Our starting design was a 64-residue minibinder that laid its second and third helices against a mostly helical patch of transaldolase from Pristionchus.

The target sequence: MALSSTKVTPDIIEKFNAGKILLKANPTLLDETIGKLSPAAQEPAKKYRDMILKDDVDLEKFMSGGNAIKAGCSSAVQKELEGFKFDFGDILSLW

The starting binder: SPKKEIKKYAKKVKNPEKVEKILSAIEEEVEKNGKNGKKAEKILDLALELLIKILKKEVKKESS

Predicted starting complex, target first:
């Protein structure tokens, strides 16, 4: 899985932090993209968003928590989340 | 400059006032999270580049 194999570098950490700032500045950024997901995939996607918004969740905690959320999903939802590209996640290349 | 580019694209989207509010909020969040000049400036630049990318997509969507 791409998320669990991502190498943490200073560049990726900085992109993640910039993405947190953008999402905090524009809290509805992901609403439309999440809304296009099936109902079963919307809840995991919201959990991803909520983790990013937390001040105490850095990139490493986000990756660990994100893998745990994904592991709890059905194969169909996991596949949907892998194809899920929202401006924030796609920009960070975490998926 | 990234701010000038943001304002340029903001004129082309449905809600330019929202873009100005987002820009101000980005600057506020950077100030709140970082007082180290080089790191804060780099994070600000990245956040503004992300905003520019989003605005470019918004303009393209409205023109199609």
């Amino acid at each position: 899985m791409a998320l669990s194999s991502t190498k943490v570098t200073p560049d990726i950490i900085e992109k993640f932090n910039a993405g947190k700032i953008l999402l905090k500045a524009n809290p509805t950024l992901l609403d439309e993209t999440i809304g296009k997901l099936s109902p079963a995939a919307q809840e995991p996607a919201k959990k991803y968003r909520d983790m990013i918004l937390k001040d105490d969740v850095d990139l490493e905690k986000f990756m660990s928590g994100g893998n745990a959320i994904k592991a709890g999903c059905s194969s169909a939802v996991q596949k949907e989340l892998e194809g899920f590209k929202f401006d924030f996640g796609d920009i960070l290349s975490l998926w | 400059s990234p701010k000038k580019e943001i304002k340029k694209y903001a004129k082309k989207v449905k809600n330019p006032e929202k873009v100005e509010k987002i820009l101000s909020a980005i600057e506020e969040e950077v100030e709140k999270n970082g007082k180290n000049g080089k790191k804060a400036e780099k994070i600000l630049d990245l956040a503004l580049e992300l905003l520019i990318k989003i605005l470019k997509k918004e303009v393209k969507k409205e023109s199609s």

The center of the patch was a nonpolar strip formed by the target's Ala18, Ile21, Leu22 and Ala25. The binder's second helix covered Ile21 and Ala25 and reached Asn26, while its third ran from Glu14 across Ala18 and Leu22 to Leu29. Salt bridges to the target's Glu14 and Glu32 flanked this core.

All structures and shifts in binding described here came from computation, and none was checked by experiment. Each variant was built on, and compared with, the best design up to that point, which we call the reference.

We began with K42R/L51Y, and predicted binding was stronger. Both mutations lay on the binder's third helix. Arg42 preserved the salt bridge to the target's Glu14, and Tyr51 rested against the target's Leu22 as leucine had. Arginine offers more hydrogen-bond donors and tyrosine a broader surface, but with much the same partners as before, neither could be singled out. This variant became the reference.

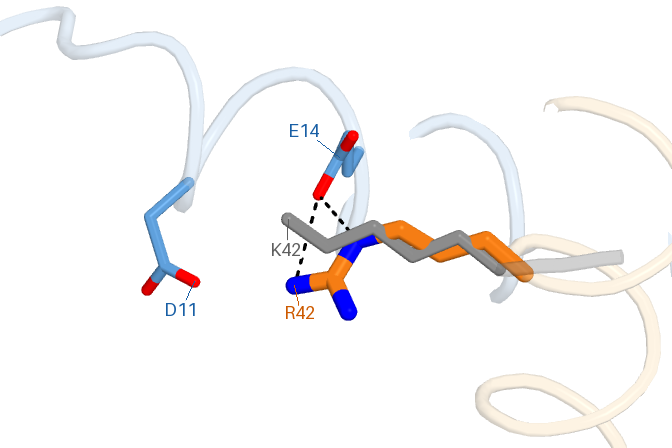
K42R beside the target's Asp11 and Glu14, with the old side chain in gray, the new one in orange and target residues in blue. Only one of the repeated predictions is pictured each time, with dashes for its possible hydrogen bonds; the text counts only contacts that most of the models share.

N33Q, on the second helix, left predicted binding about the same. Asparagine had only grazed the target's Ile21, and the longer glutamine settled against it. That extra contact brought no evident benefit, so Asn33 stayed.

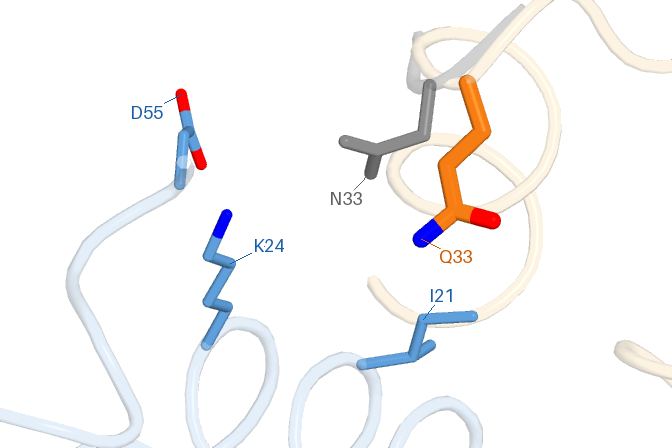
N33Q with the target's Ile21, Lys24 and Asp55.

With I26V, the modelled interface again held level. Shortened by one carbon, this second-helix side chain still met the target's Ala25 but no longer reached Leu22. That reach appeared dispensable, although the reference kept isoleucine.

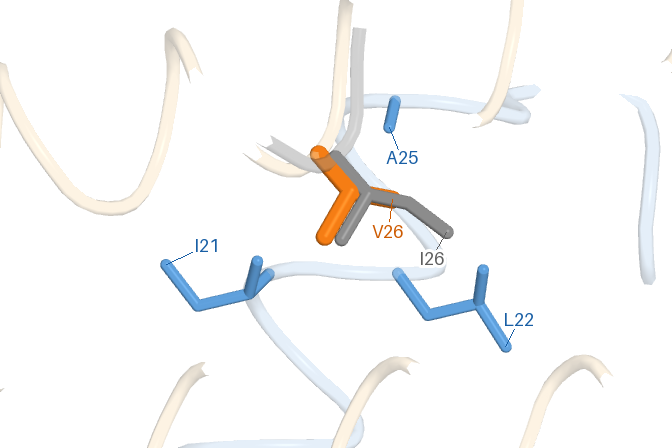
I26V with the target's Ile21, Leu22 and Ala25.

A47F/K57Y was predicted to destabilize the complex. On the third helix, Ala47 had fitted against the target's Ala18 and Ile21. Phenylalanine added Leu22, but the binder shifted and several second-helix contacts disappeared. Tyr57 meanwhile traded a salt bridge with the target's Asp90 for contact with Thr33. Crowding by the phenylalanine, the lost charge pair or both could have been responsible.

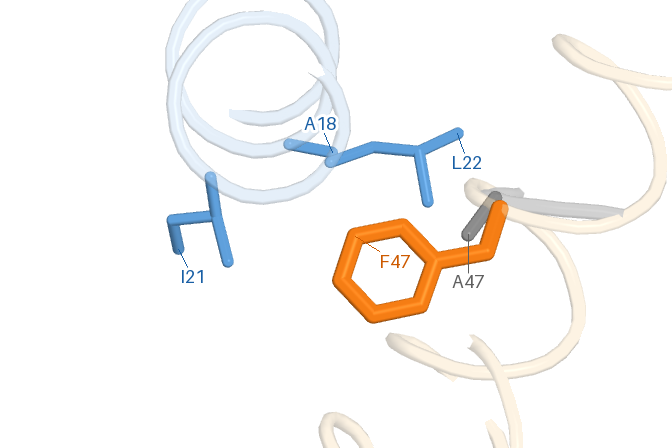
A47F with the target's Ala18, Ile21 and Leu22, the old binder overlaid on the new pose.

Next came K18I/L50H, a large predicted loss. The binder's Lys18 had brushed the target's Asn26 and Thr28, whereas isoleucine found no lasting partner. On the third helix, Leu50 had nestled among the target's Ala18, Leu22, Leu92 and Ser93. Histidine let go of Ala18 and formed hydrogen bonds to Ser93 and the backbone of Leu92. Those bonds may not have repaid the cost of placing a bulky polar ring in largely nonpolar surroundings, though the mutation at 18 could also have contributed.

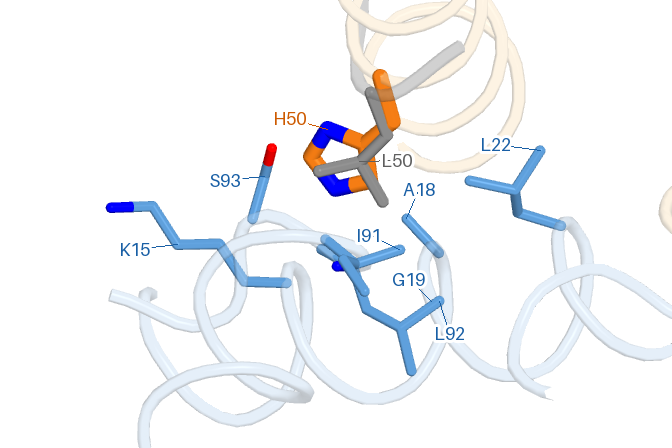
L50H among the target's Ala18, Leu22, Leu92, Ser93 and neighboring residues.

E29D/L46I made little difference to predicted binding. On the second helix, Asp29 kept the target's Ile21, lost Ala25 and turned its contact with Lys24 into a salt bridge. On the third, Ile46 extended leucine's contact with Glu14 to Lys15 and Ala18. Both swaps preserved the side chain's chemical character, which may explain the tolerance, and neither was kept.

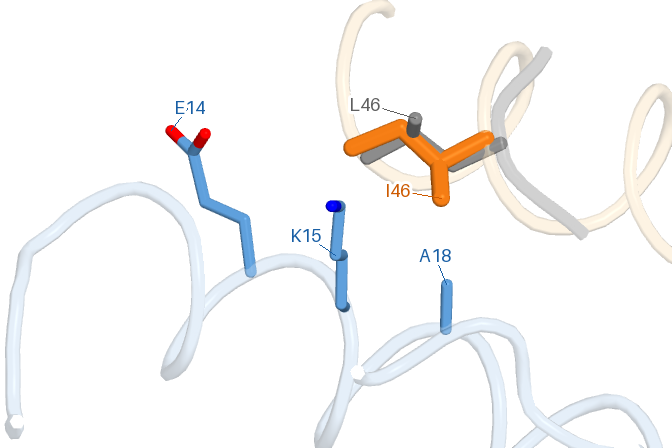
L46I with the target's Glu14, Lys15 and Ala18.

For I22L, predicted binding was weaker. Either side chain at this second-helix position lay against the target's Asn26. Farther off, the binder's Val30 lost the target's Ile21 and Ile43 lost Glu14, but both losses had also accompanied the harmless I26V. The contacts therefore did not explain the preference for isoleucine.

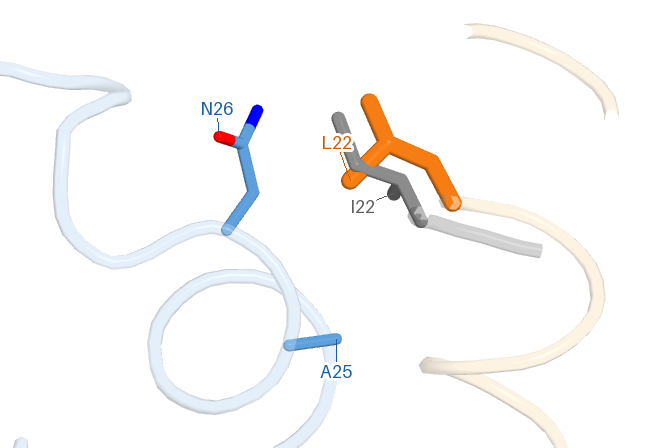
I22L with the target's Ala25 and Asn26.

Under R42Y/L46E, the modelled interface deteriorated. Tyr42 still touched the target's Glu14, but a hydrogen bond replaced the salt bridge. Glu46 gave up leucine's contact with Glu14 and only skimmed Lys15 and Ala18. Together the mutations removed a positive charge and added a negative one near an acidic target residue, a plausible reason for the decline.

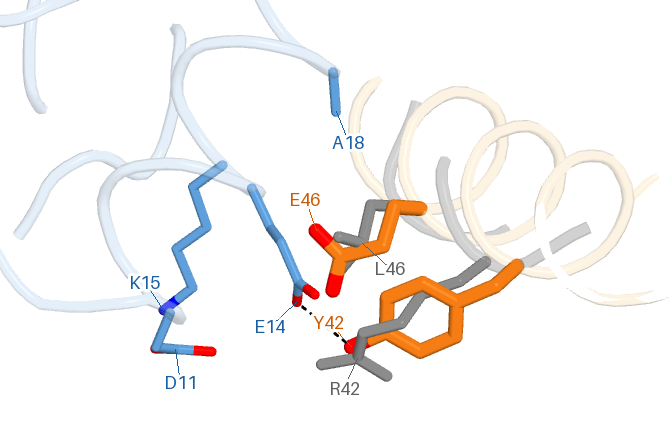
R42Y/L46E with the target's Asp11, Glu14, Lys15 and Ala18.

N15D/G34Y was predicted to stabilize the complex. Both positions lay in binder loops, and residue 15 had no persistent target contact before or after. Tyr34 placed a ring against the target's Ile21, where glycine had offered no side chain, and the binder's Asn33 also closed onto Ile21. Better coverage of that nonpolar residue was the likelier explanation, although the mutations were not tested separately. Both entered the reference.

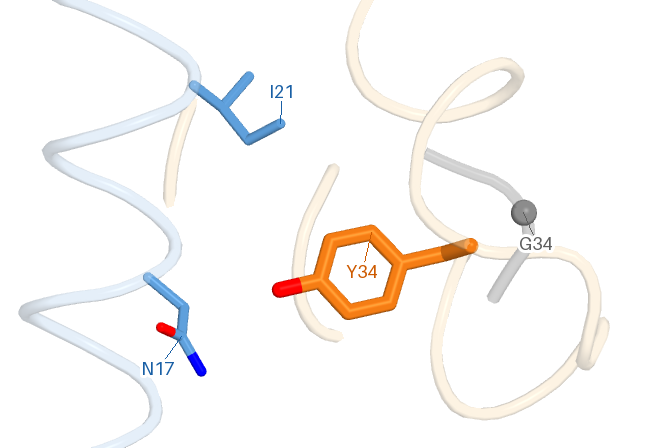
G34Y with the target's Asn17 and Ile21.

I54T produced neither a predicted gain nor a loss. On the third helix, isoleucine had leaned on the target's Leu22 and Leu29, which the smaller, more polar threonine scarcely reached. This end of the strip seemed forgiving, and Ile54 remained.

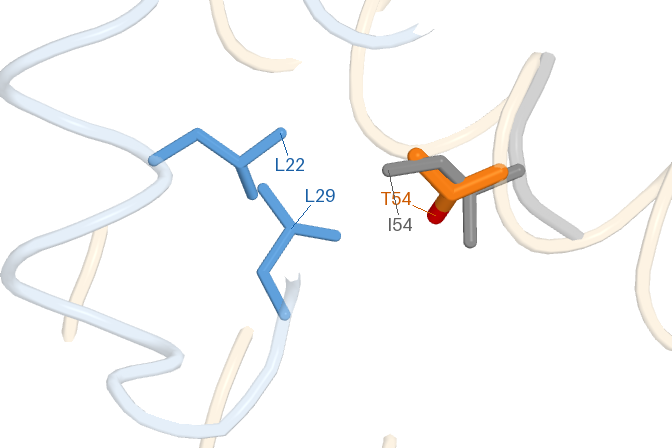
I54T with the target's Leu22 and Leu29.

Predicted binding was also essentially unchanged by N33Q/Y51F. This time Gln33 only flanked the target's Ile21, Lys24 and Asp55, and the binder's Tyr34 slipped off Ile21, a caution against leaning too heavily on that contact. Phe51 met the target's Leu22 just as tyrosine had, suggesting that the hydroxyl was unnecessary. The reference stood.

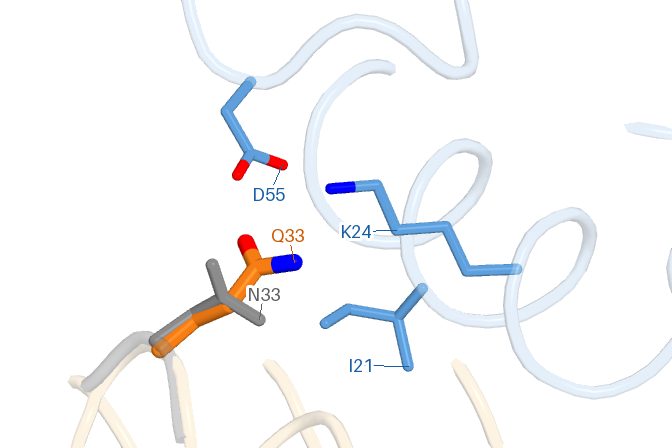
N33Q with the target's Ile21, Lys24 and Asp55.

With Y51I/K57N, predicted binding became much weaker. Ile51 still touched the target's Leu22, but Asn57 lost the salt bridge to Asp90 and gained nothing in return. The binder's Ile26, Val30 and Ala47 also lost contacts along the nonpolar strip. As with A47F/K57Y, removing Lys57 coincided with a loss, yet the missing aromatic ring at 51 might have mattered too.

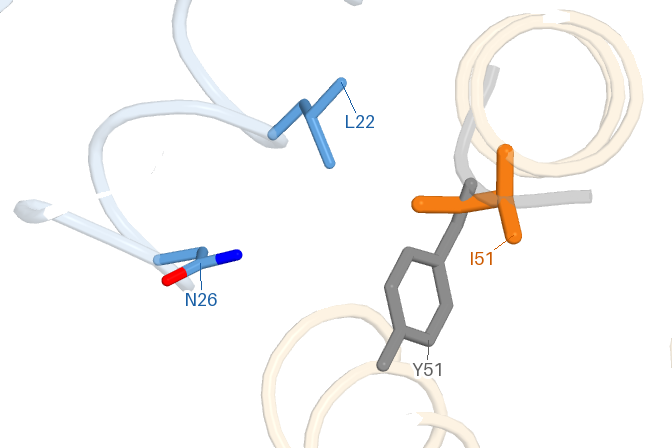
Y51I with the target's Leu22 and Asn26.

L50A gave a predicted gain. Alanine withdrew from the target's Ala18 and barely reached Leu22, Leu92 and Ser93, all of which leucine had pressed against. Meanwhile the binder's Ile43 picked up Ala18, and Ile26 lost Leu22. Because this mutation came alone, the credit was clear. The space may have been too tight for leucine, or for histidine earlier, with a methyl group letting the third helix sit more comfortably. Ala50 joined the reference.

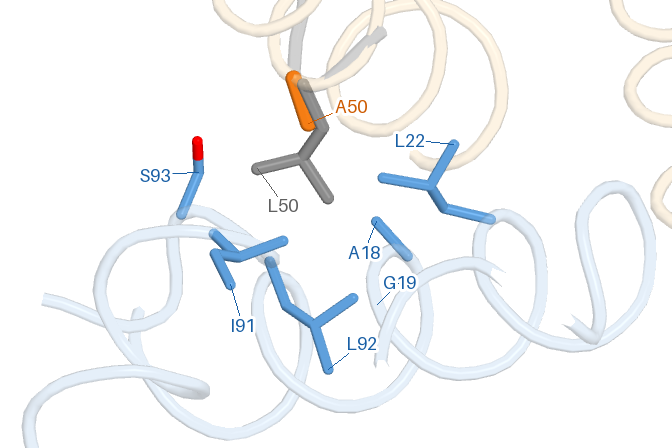
L50A among the target's Ala18, Leu22, Leu92, Ser93 and neighboring residues.

After K32R/K39L, the modelled interface was no better or worse. Residue 32, on the second helix, had no stable target contact as lysine or arginine. On the third, Leu39 just approached the target's Glu14, which lysine had not engaged. Both positions looked peripheral, and the lysines stayed.

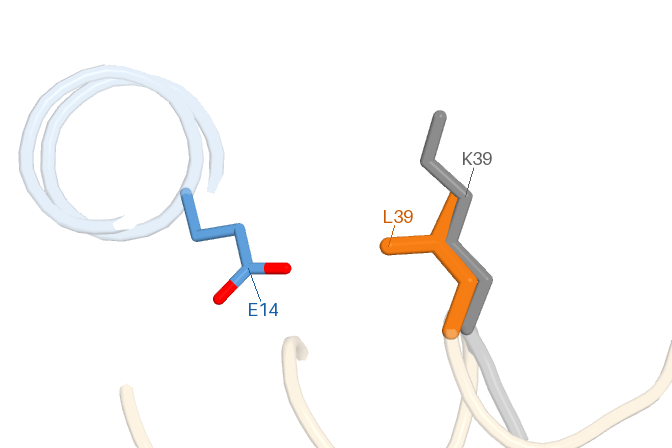
K39L with the target's Glu14.

A25Y was likewise neutral for predicted binding. Tyrosine at this second-helix position retained contact with the target's Ala25 and added Lys24, which now formed a salt bridge with the binder's Glu29. However, the binder's Asn33 lost Ile21 and Leu46 lost Ala18. There was evidently room for a ring but no net benefit, so alanine remained.

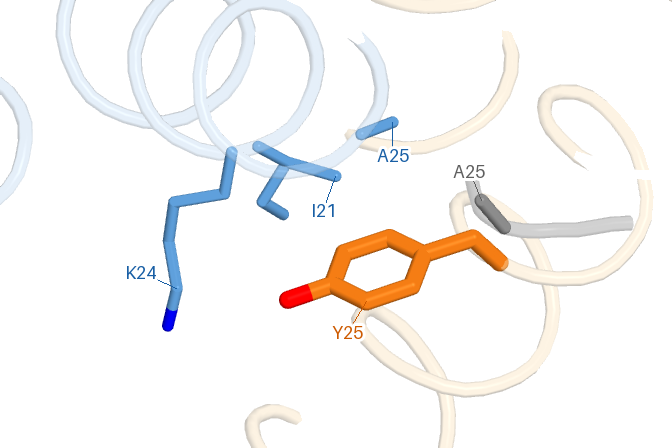
A25Y with the target's Ile21, Lys24 and Ala25.

Y34F/A50M was predicted to destabilize the complex. In the loop, Phe34 kept the target's Ile21 and added Asn17. Met50 stretched across the target's Lys15, Ala18, Gly19 and Leu92, touching far more than alanine had. The result fitted the idea that bulk at 50 was unwelcome, though the loss of the hydroxyl at 34 could not be excluded as a cause.

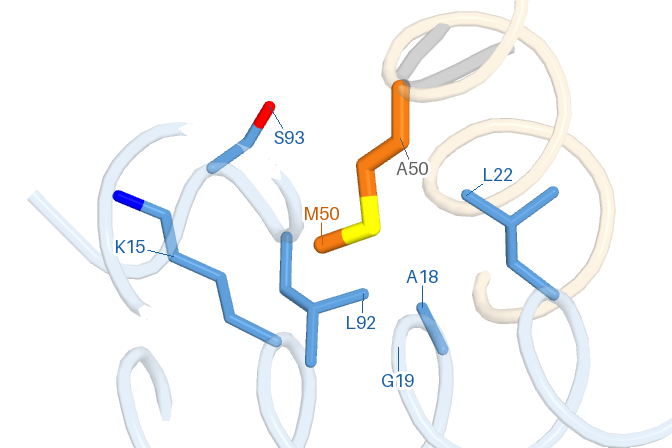
A50M among the target's Lys15, Ala18, Gly19, Leu92 and neighboring residues.

The best design overall thus carried N15D/G34Y/K42R/L50A/L51Y. Its predicted binding was much stronger than the starting design's, and its interface was modelled with confidence.

The final binder: SPKKEIKKYAKKVKDPEKVEKILSAIEEEVEKNYKNGKKAERILDLALEAYIKILKKEVKKESS

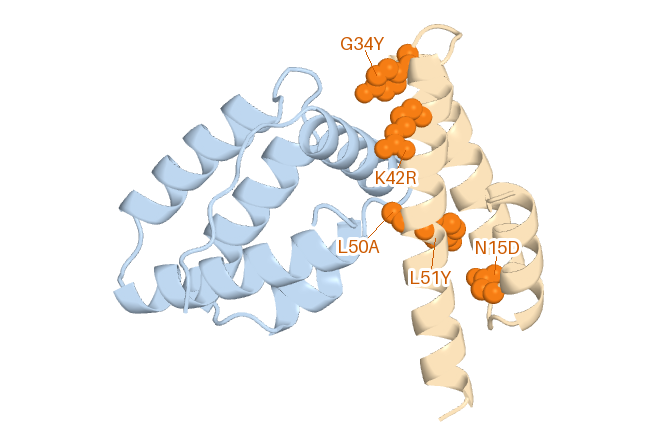
The whole final complex, with the target in pale blue, the binder in pale orange and side chains that differ from the start as orange spheres.

Taken together, the predictions favored a binder that covered the target's nonpolar strip without overfilling it. The binder's Glu29, Val30, Asn33, Tyr34 and Ala47 surrounded the target's Ile21, while Ile43 and Leu46 covered Glu14 and Ala18. An aromatic residue at binder position 51 suited Leu22, with Ile54 alongside, and isoleucine was preferred to leucine at 22, facing Asn26. The clearest lesson was to keep position 50 small, and probably 47 as well. At the edges, the predictions favored positive side chains: Arg42 for the target's Asp11 and Glu14, and Lys53 and Lys57 for Asp90.

Paired mutations suggested avoiding the loss of charge at 42 or 57 and an acid at 46, while positions 25, 26, 33 and 54 tolerated the replacements tried. Extra contacts alone were a poor guide, since the one predicted gain traced to a single mutation came from making a side chain smaller.